A histidine sat near the middle of the site, at the end of a helix, with aspartates to one side and a glutamate, glutamines, a valine and a leucine to the other. This mostly helical surface belonged to the target, a bacterial DUF1330 domain-containing protein, and the binder was a 93-residue, three-helix minibinder. Every structure and binding effect here was computed, not measured.

Target: MTAYISITREKTRDPELFEEYKSKVRSTLAAYGAVILANQGRHDVLEGAPTEGVVLLKFSTYDDALAWYHSEAYQSVSVPRLQGSDHRYVIFDGMDGS

Starting binder: VPSAYDTYLSREMARAIIEIVRKTGSVAQATAFIRWLAYRLRQLRKYARRLARKGGPRSRRRARRLRRQIRRLRRLLAIVRRLRRRIRRAQHQ

The predicted pose of the binder on its target:
């Protein structure tokens, strides 16, 4: 079943550290079959807490999404992201494409 | 068995976190890493349990890799907690 990870950037404390993360993240995705559906494009917060940017990733399976997130490759490049910014990550199933 | 490259990356991540905490001397930074590592451990344990319930040779191999990763992260968490204690003591001198 197709799965997704939505990533919202809640706060950027250090833009240079966030850019360092961004420069390295793309190389971690291909091994897990990830498809980038949205990446920091135009957005509007219609209700709720502010968000500075939105990323949407698609994976063939929920387990592939979890495997990517927890991979040593992704986790190691995430250190400057954690140091310099706050994000909310949500993994969820897509609809059954019967 | 985890690949040698996964072990290398895990060691590099640990080194980076330790260096950041030592360089900044920041209790707040150490605390952020501690919270992140602790949350990751909770999520990895949930994932490993789900794989064990699912069964099959692929899930079992993945679960074994996760258990090794969990052990490495527990050790790192202990190190960062010790560093935070040292920073706190130094700041009260």
């Amino acid at each position: 079943m197709t799965a997704y990870i939505s990533i919202t950037r809640e706060k950027t404390r250090d833009p240079e550290l966030f850019e360092e993360y961004k420069s390295k993240v793309r190389s971690t995705l291909a091994a897990y079959g990830a498809v980038i559906l949205a990446n920091q494009g135009r957005h509007d917060v219609l209700e709720g807490a502010p968000t500075e940017g939105v990323v949407l990733l698609k994976f063939s399976t929920y387990d592939d999404a979890l495997a990517w997130y927890h991979s040593e490759a992704y986790q190691s490049v995430s250190v400057p992201r954690l140091q310099g910014s706050d994000h909310r990550y949500v993994i969820f199933d897509g609809m059954d494409g019967s | 068995v985890p690949s040698a490259y996964d072990t290398y990356l895990s060691r590099e991540m640990a080194r980076a976190i330790i260096e950041i905490v030592r360089k900044t001397g920041s209790v707040a930074q150490a605390t952020a890493f501690i919270r992140w590592l602790a949350y990751r451990l909770r999520q990895l344990r949930k994932y490993a349990r789900r794989l064990a319930r699912k069964g099959g040779p692929r899930s079992r191999r993945r679960a074994r890799r996760l258990r090794r990763q969990i052990r490495r992260l527990r050790r790192l968490l202990a190190i960062v907690r010790r560093l935070r204690r040292r920073i706190r003591r130094a700041q009260h001198q």

All edits were made in the binder, each time on the baseline, the best design up to that point.

## Mutant 1: A16L and I20A

A16L with I20A, both in helix 1, left predicted affinity about the same. The new leucine reached the target's V79, which alanine had not steadily touched, while the shortened residue 20 still met the target's Q83. A gain may have offset a loss, or neither edit mattered much. The starting design remained the baseline.

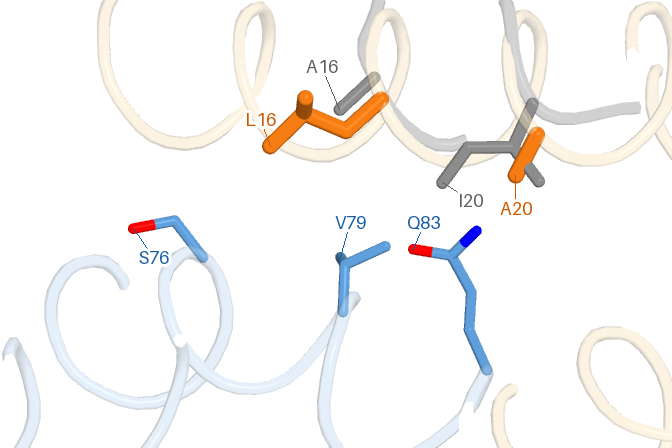
A16L and I20A near the target's S76, V79 and Q83, with old side chains gray, new ones orange and target residues blue. Throughout, dashed lines are the polar contacts of just the one model drawn; the text counts only contacts that most of the models share.

## Mutant 2: L44K and Y47F

With L44K and Y47F in helix 2, the binder was predicted to bind more tightly. Lysine kept the leucine's contact with the target's H70 and added a hydrogen bond to its backbone. Phenylalanine gave up the tyrosine's hydrogen bond to the target's D63 backbone, but lay against D63, L66, A67 and H70. Shedding the hydroxyl may have let the ring settle, and the binder's R62 and L66 also gained contacts here. Both edits entered the baseline, their separate contributions unknown.

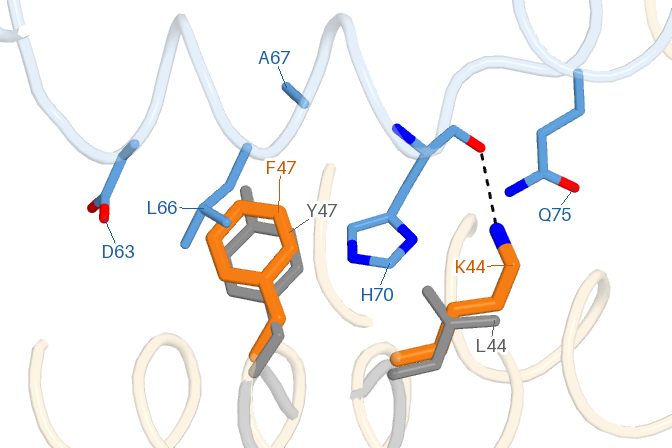
L44K and Y47F beside the target's D63, L66, A67, H70 and Q75.

## Mutant 3: S10Q and I20E

The helix 1 edits S10Q and I20E were expected to reduce affinity. Residue 10 only grazed the target's E72, before and after. Glutamate at 20 lost most of the isoleucine's contact with the target's Q83, and the binder's L9 slipped off E72. An acid may have been a poor substitute for that nonpolar surface. Neither edit was kept.

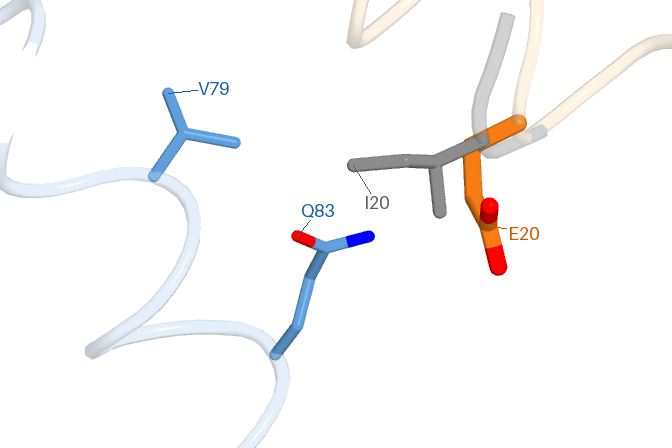
I20E with the target's V79 and Q83.

## Mutant 4: D6G and F47V

This mutant, carrying D6G and F47V, was predicted to bind far more weakly and was discarded. It could not be placed reliably on the target, so its contacts were unknown. Valine was probably too small to cover the target's D63, L66, A67 and H70 as the ring had. Glycine removed an acid from beside the target's E72, but could also have loosened helix 1.

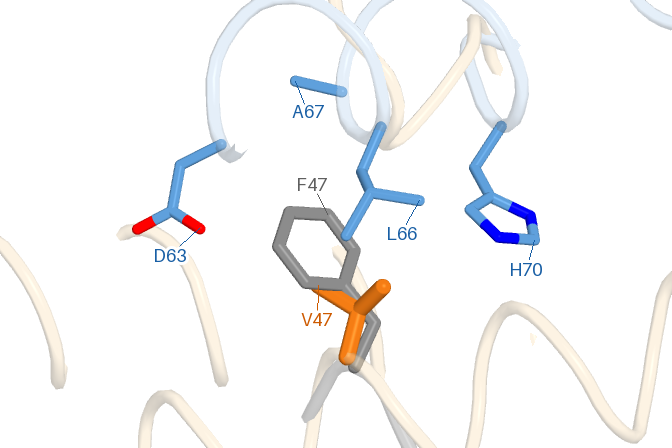
F47V overlaid on the baseline pose, by the target's D63, L66, A67 and H70.

## Mutant 5: R50Y and R58K

R50Y in helix 2 and R58K in helix 3 were together expected to reduce affinity sharply. Lysine preserved the salt bridge to the target's D64, whereas tyrosine merely leaned on the target's D63, where arginine had paired with the charge. That lost pairing seemed the likelier cause, although contacts around the target's E72 also shifted. The baseline stood.

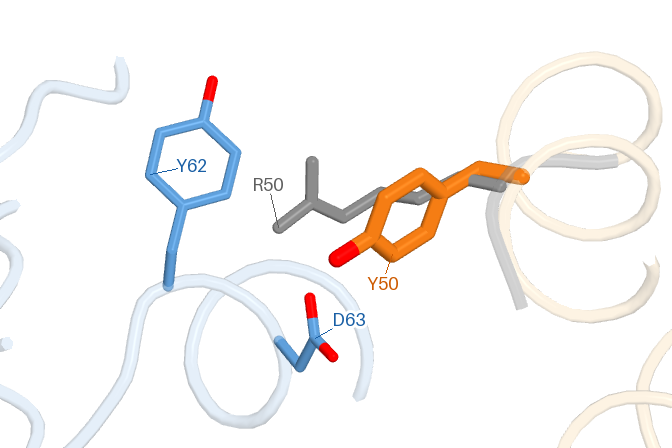
R50Y next to the target's Y62 and D63.

## Mutant 6: D6N and I20R

After D6N and I20R, predicted binding was essentially unchanged. Asparagine stayed against the target's E72 without the aspartate's like charge, and arginine touched the target's V79 and Q83, hydrogen-bonding to the latter. Both looked like sensible chemistry, and the contacts did not explain the lack of gain. Neither was carried forward.

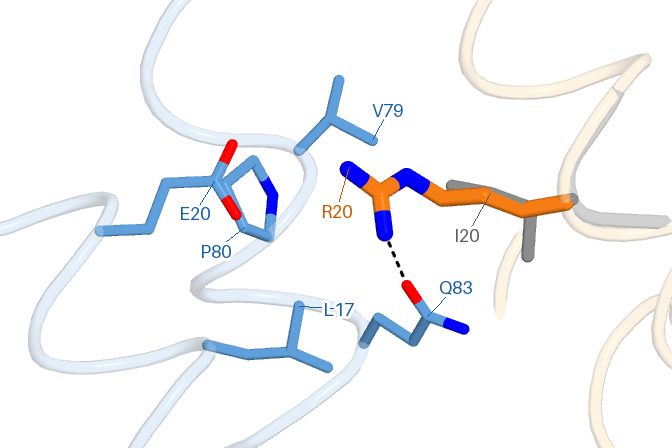
I20R among the target's L17, E20, V79, P80 and Q83.

## Mutant 7: M13L and R50Y

Combining M13L with R50Y gave a binder predicted to bind much more weakly. Methionine had stretched across the target's Q75, S76 and V79, but the shorter, branched leucine only brushed Q75 and V79. Tyrosine now hydrogen-bonded to the target's D63, still without replacing the salt bridge. This second setback with R50Y cast suspicion on it, though both edits cost an interaction and both were dropped.

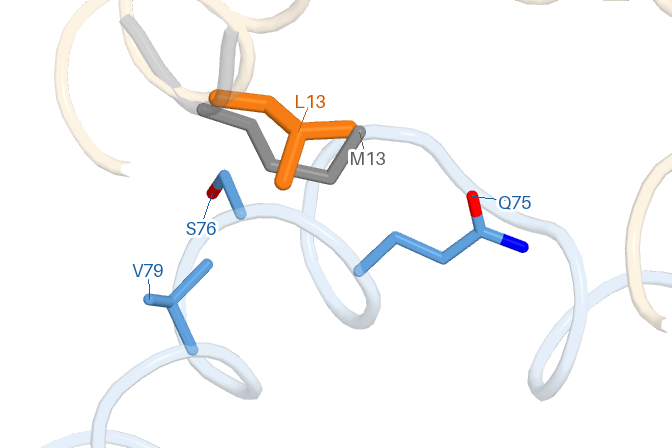
M13L facing the target's Q75, S76 and V79.

## Mutant 8: D6R and M13H

D6R and M13H were expected to reduce affinity greatly and were not retained. No dependable binding mode emerged. Arginine might have been thought a natural partner for the target's E72, while a stiff, polar histidine plausibly fitted worse than methionine along the target's Q75, S76 and V79. Their effects could not be separated.

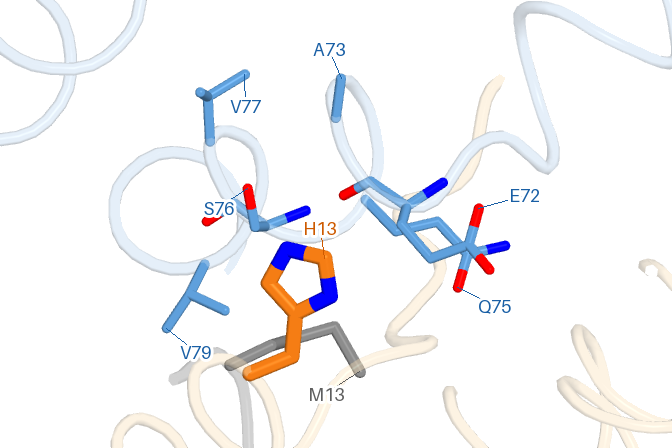
M13H superposed on the baseline pose, near the target's E72, Q75, S76 and V79.

## Mutant 9: L51S and R62F

With L51S and R62F, the mutant was predicted to bind far more weakly. Its position on the target was uncertain. In the baseline, R62 of helix 3 formed a salt bridge with the target's D64 and touched A67, and phenylalanine could not supply that charge. L51 hardly met the target's D63, but may have supported the binder's own fold. Both edits were set aside.

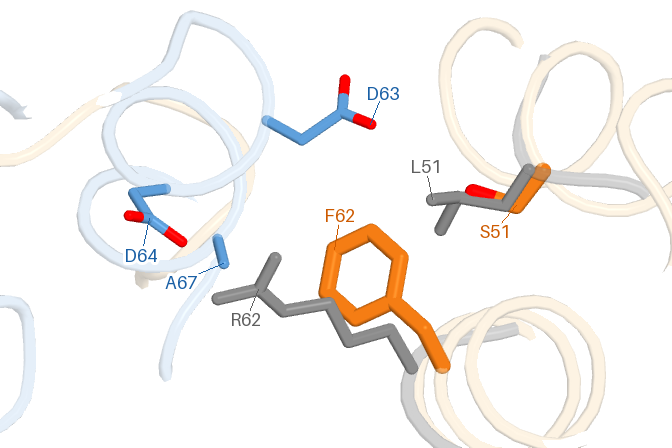
L51S and R62F laid onto the baseline pose, with the target's D63, D64 and A67.

## Mutant 10: I20V and Q29N

I20V and Q29N, each shorter by one carbon, were expected to reduce affinity. Valine still met the target's Q83, while asparagine in helix 2 lost the glutamine's faint touch on it. Such small changes explained little, especially as alanine at 20 had been tolerated in mutant 1. The baseline was unchanged.

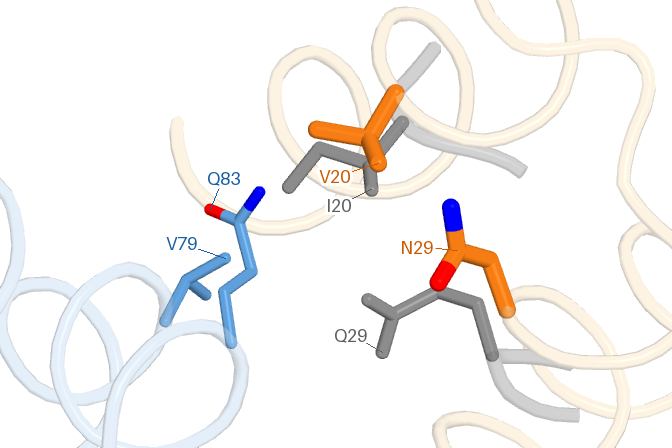
I20V and Q29N near the target's V79 and Q83.

## Mutant 11: W36I and K44A

The helix 2 pair W36I and K44A was predicted to bind much more weakly, and no trustworthy pose was found. Tryptophan had covered the target's S78 and L82, and lysine had held the backbone of the target's H70. Isoleucine offered less surface and alanine no side-chain hydrogen bond, so either could have been responsible. Neither was adopted.

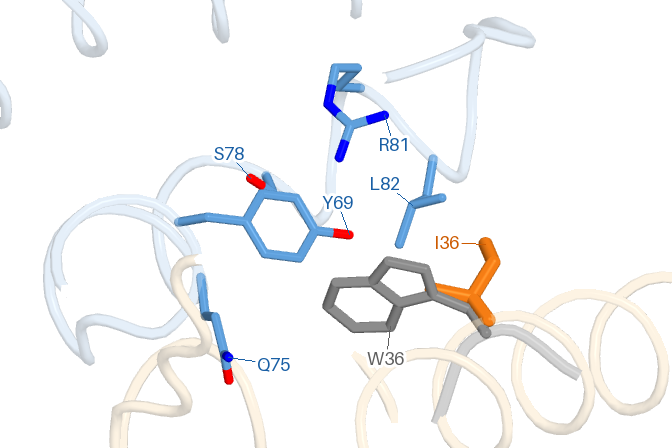
W36I overlaid on the baseline pose, beside the target's Q75, S78, R81 and L82.

## Mutant 12: L9P and Q29E

L9P together with Q29E was expected to reduce affinity severely. Proline kept the leucine's contact with the target's E72 but lost A73, and glutamate at 29 made no lasting contact. The binder's D6 also left E72, and its F33 left the target's V79. Proline lacks the backbone NH that a helix needs, so it may have distorted helix 1. The mutant was rejected.

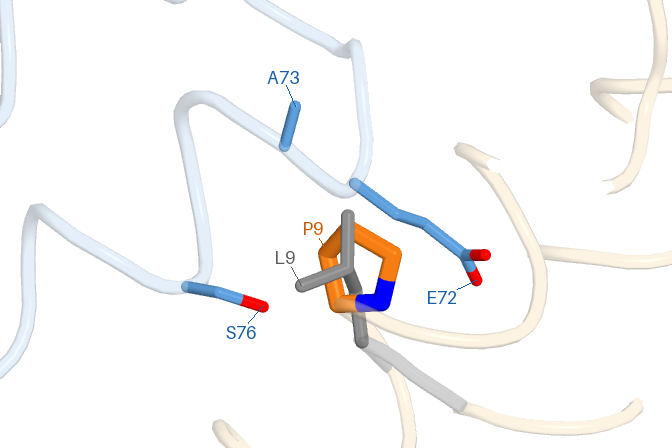
L9P by the target's E72, A73 and S76.

## Mutant 13: R58L and L66F

Editing helix 3 with R58L and L66F produced a mutant predicted to bind far more weakly. The complex was too uncertain to read. Leucine could not maintain the arginine's salt bridge to the target's D64, and phenylalanine may have crowded the target's H70, against which the binder's L66 had rested. Both original residues stayed.

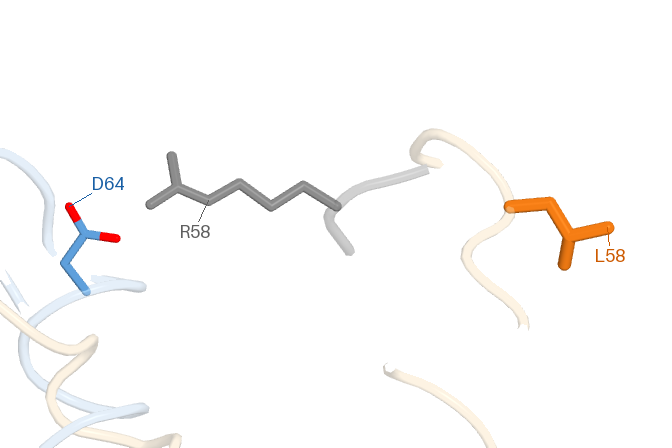
R58L superposed on the baseline pose, opposite the target's D64.

## Mutant 14: D6K and L51R

D6K and L51R were expected to reduce affinity greatly, again leaving no reliable pose. Both put positive charge near target acids, E72 and D63 respectively, so simple charge matching did not explain the outcome. Losing L51 might have disturbed the binder's helix packing, as it might have in mutant 9. The edits went no further.

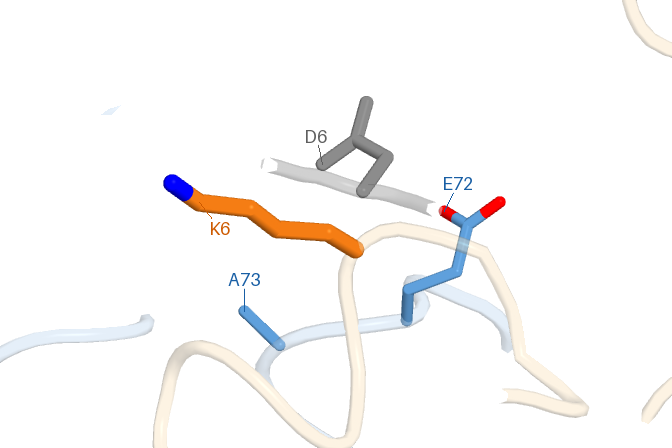
D6K laid onto the baseline pose, near the target's E72 and A73.

## Mutant 15: A32L and Y39R

The mutant with A32L and Y39R in helix 2 was predicted to bind more tightly. Leucine reached the target's L82, which alanine had not, extending the hydrophobic cover provided by the binder's F33 and W36. Residue 39 had no persistent target contact in either form. The leucine offered the more direct explanation, though it was never tested alone, and both edits joined the baseline.

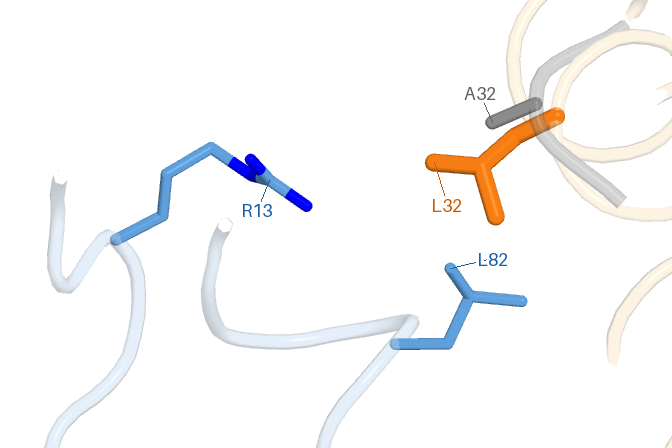
A32L with the target's R13 and L82.

## Mutant 16: D6R and F47V

On this baseline, D6R with F47V was expected to reduce affinity sharply and was discarded. The binder could not be positioned with confidence. As in mutant 4, the ring covering the target's D63, L66, A67 and H70 was gone, a plausible shared cause. Yet every mutant with a basic residue at 6, facing the target's E72, had also fared badly.

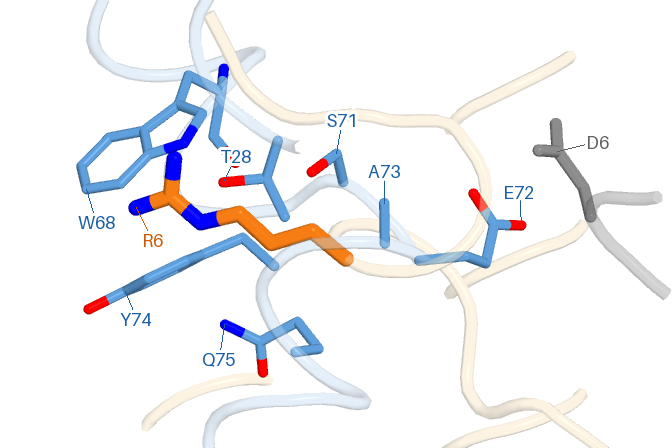
D6R overlaid on the baseline pose, near the target's S71, E72, A73 and Q75.

## Mutant 17: L9R and I20E

With L9R and I20E, the binder was predicted to bind more weakly. Arginine touched the target's E72 without forming a salt bridge, and the contact with A73 and a backbone hydrogen bond to S76 were lost. Glutamate again only skimmed the target's Q83. The binder's F33 gained Q83, but its Q69 lost a hydrogen bond to E72. Both sites seemed ill suited to these replacements, and the baseline held.

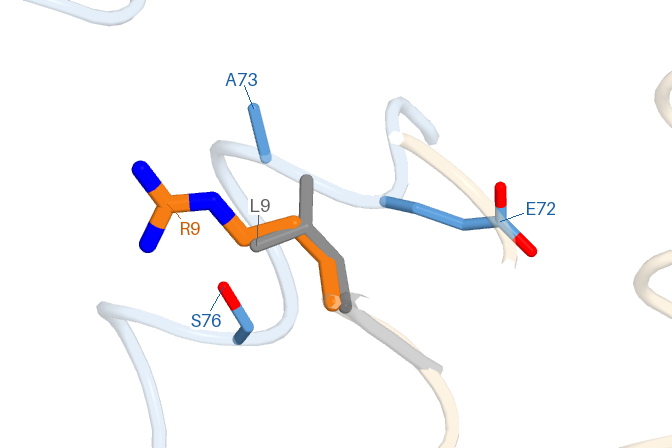
L9R against the target's E72, A73 and S76.

## Mutant 18: R40Q and K54H

R40Q and K54H in helix 2 were expected to enhance affinity. Glutamine kept the arginine's hydrogen bond to the target's Y69 and added one to Q75. The binder's K44 gained hydrogen bonds to the target's H70 and Q75, and its Q69 to the H70 backbone, perhaps because a smaller, neutral neighbour let them settle. Histidine at 54 exchanged a salt bridge with the target's D63 for a hydrogen bond, and the binder's M13 lost the target's V79. The richer polar network apparently outweighed these losses, and both edits were kept.

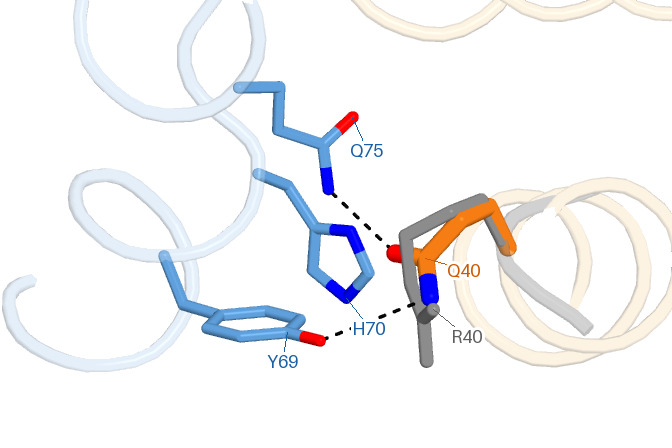
R40Q beside the target's Y69, H70 and Q75.

## What the predictions favored

The best design was mutant 18, which carried A32L, Y39R, R40Q, L44K, Y47F and K54H, all in helix 2. It had a confidently modelled interface and was predicted to bind far more tightly than the starting binder.

Final binder: VPSAYDTYLSREMARAIIEIVRKTGSVAQATLFIRWLARQLRQKRKFARRLARHGGPRSRRRARRLRRQIRRLRRLLAIVRRLRRRIRRAQHQ

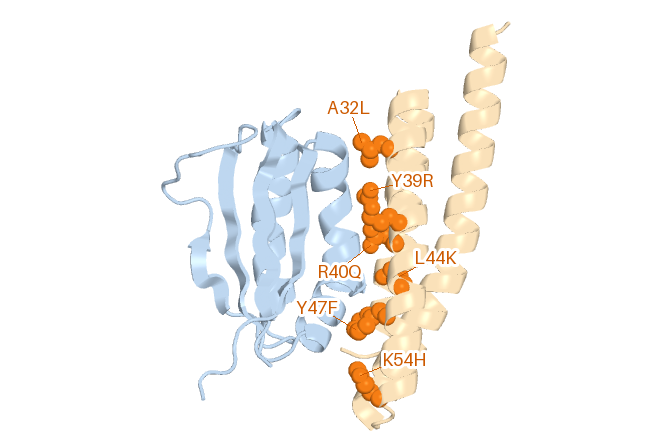
The final complex, with the target pale blue, the binder pale orange and side chains that differ from the start as orange spheres.

Because edits came in pairs, each preference was an inference. At the centre, the predictions favored hydrogen-bonding side chains at binder positions 40, 44 and 69, engaging the target's Y69, H70 and Q75, with phenylalanine at 47 over the target's L66 and A67. The target's D63 and D64 appeared to want positive partners at 50, 58 and 62, although neutral histidine was accommodated at 54. The target's V79 and L82 suited hydrophobic cover from the binder's I17, L32, F33 and W36, with L9 and M13 lying along the target's E72 to S76.

The predictions argued against shrinking the aromatics at 36 and 47, removing the arginines' charge opposite the aspartates, replacing L51, or putting proline at 9 or glutamate at 20. Positive charge added opposite the target's E72 never improved predicted binding, so an acid on the target was not by itself a reason to place a base beside it.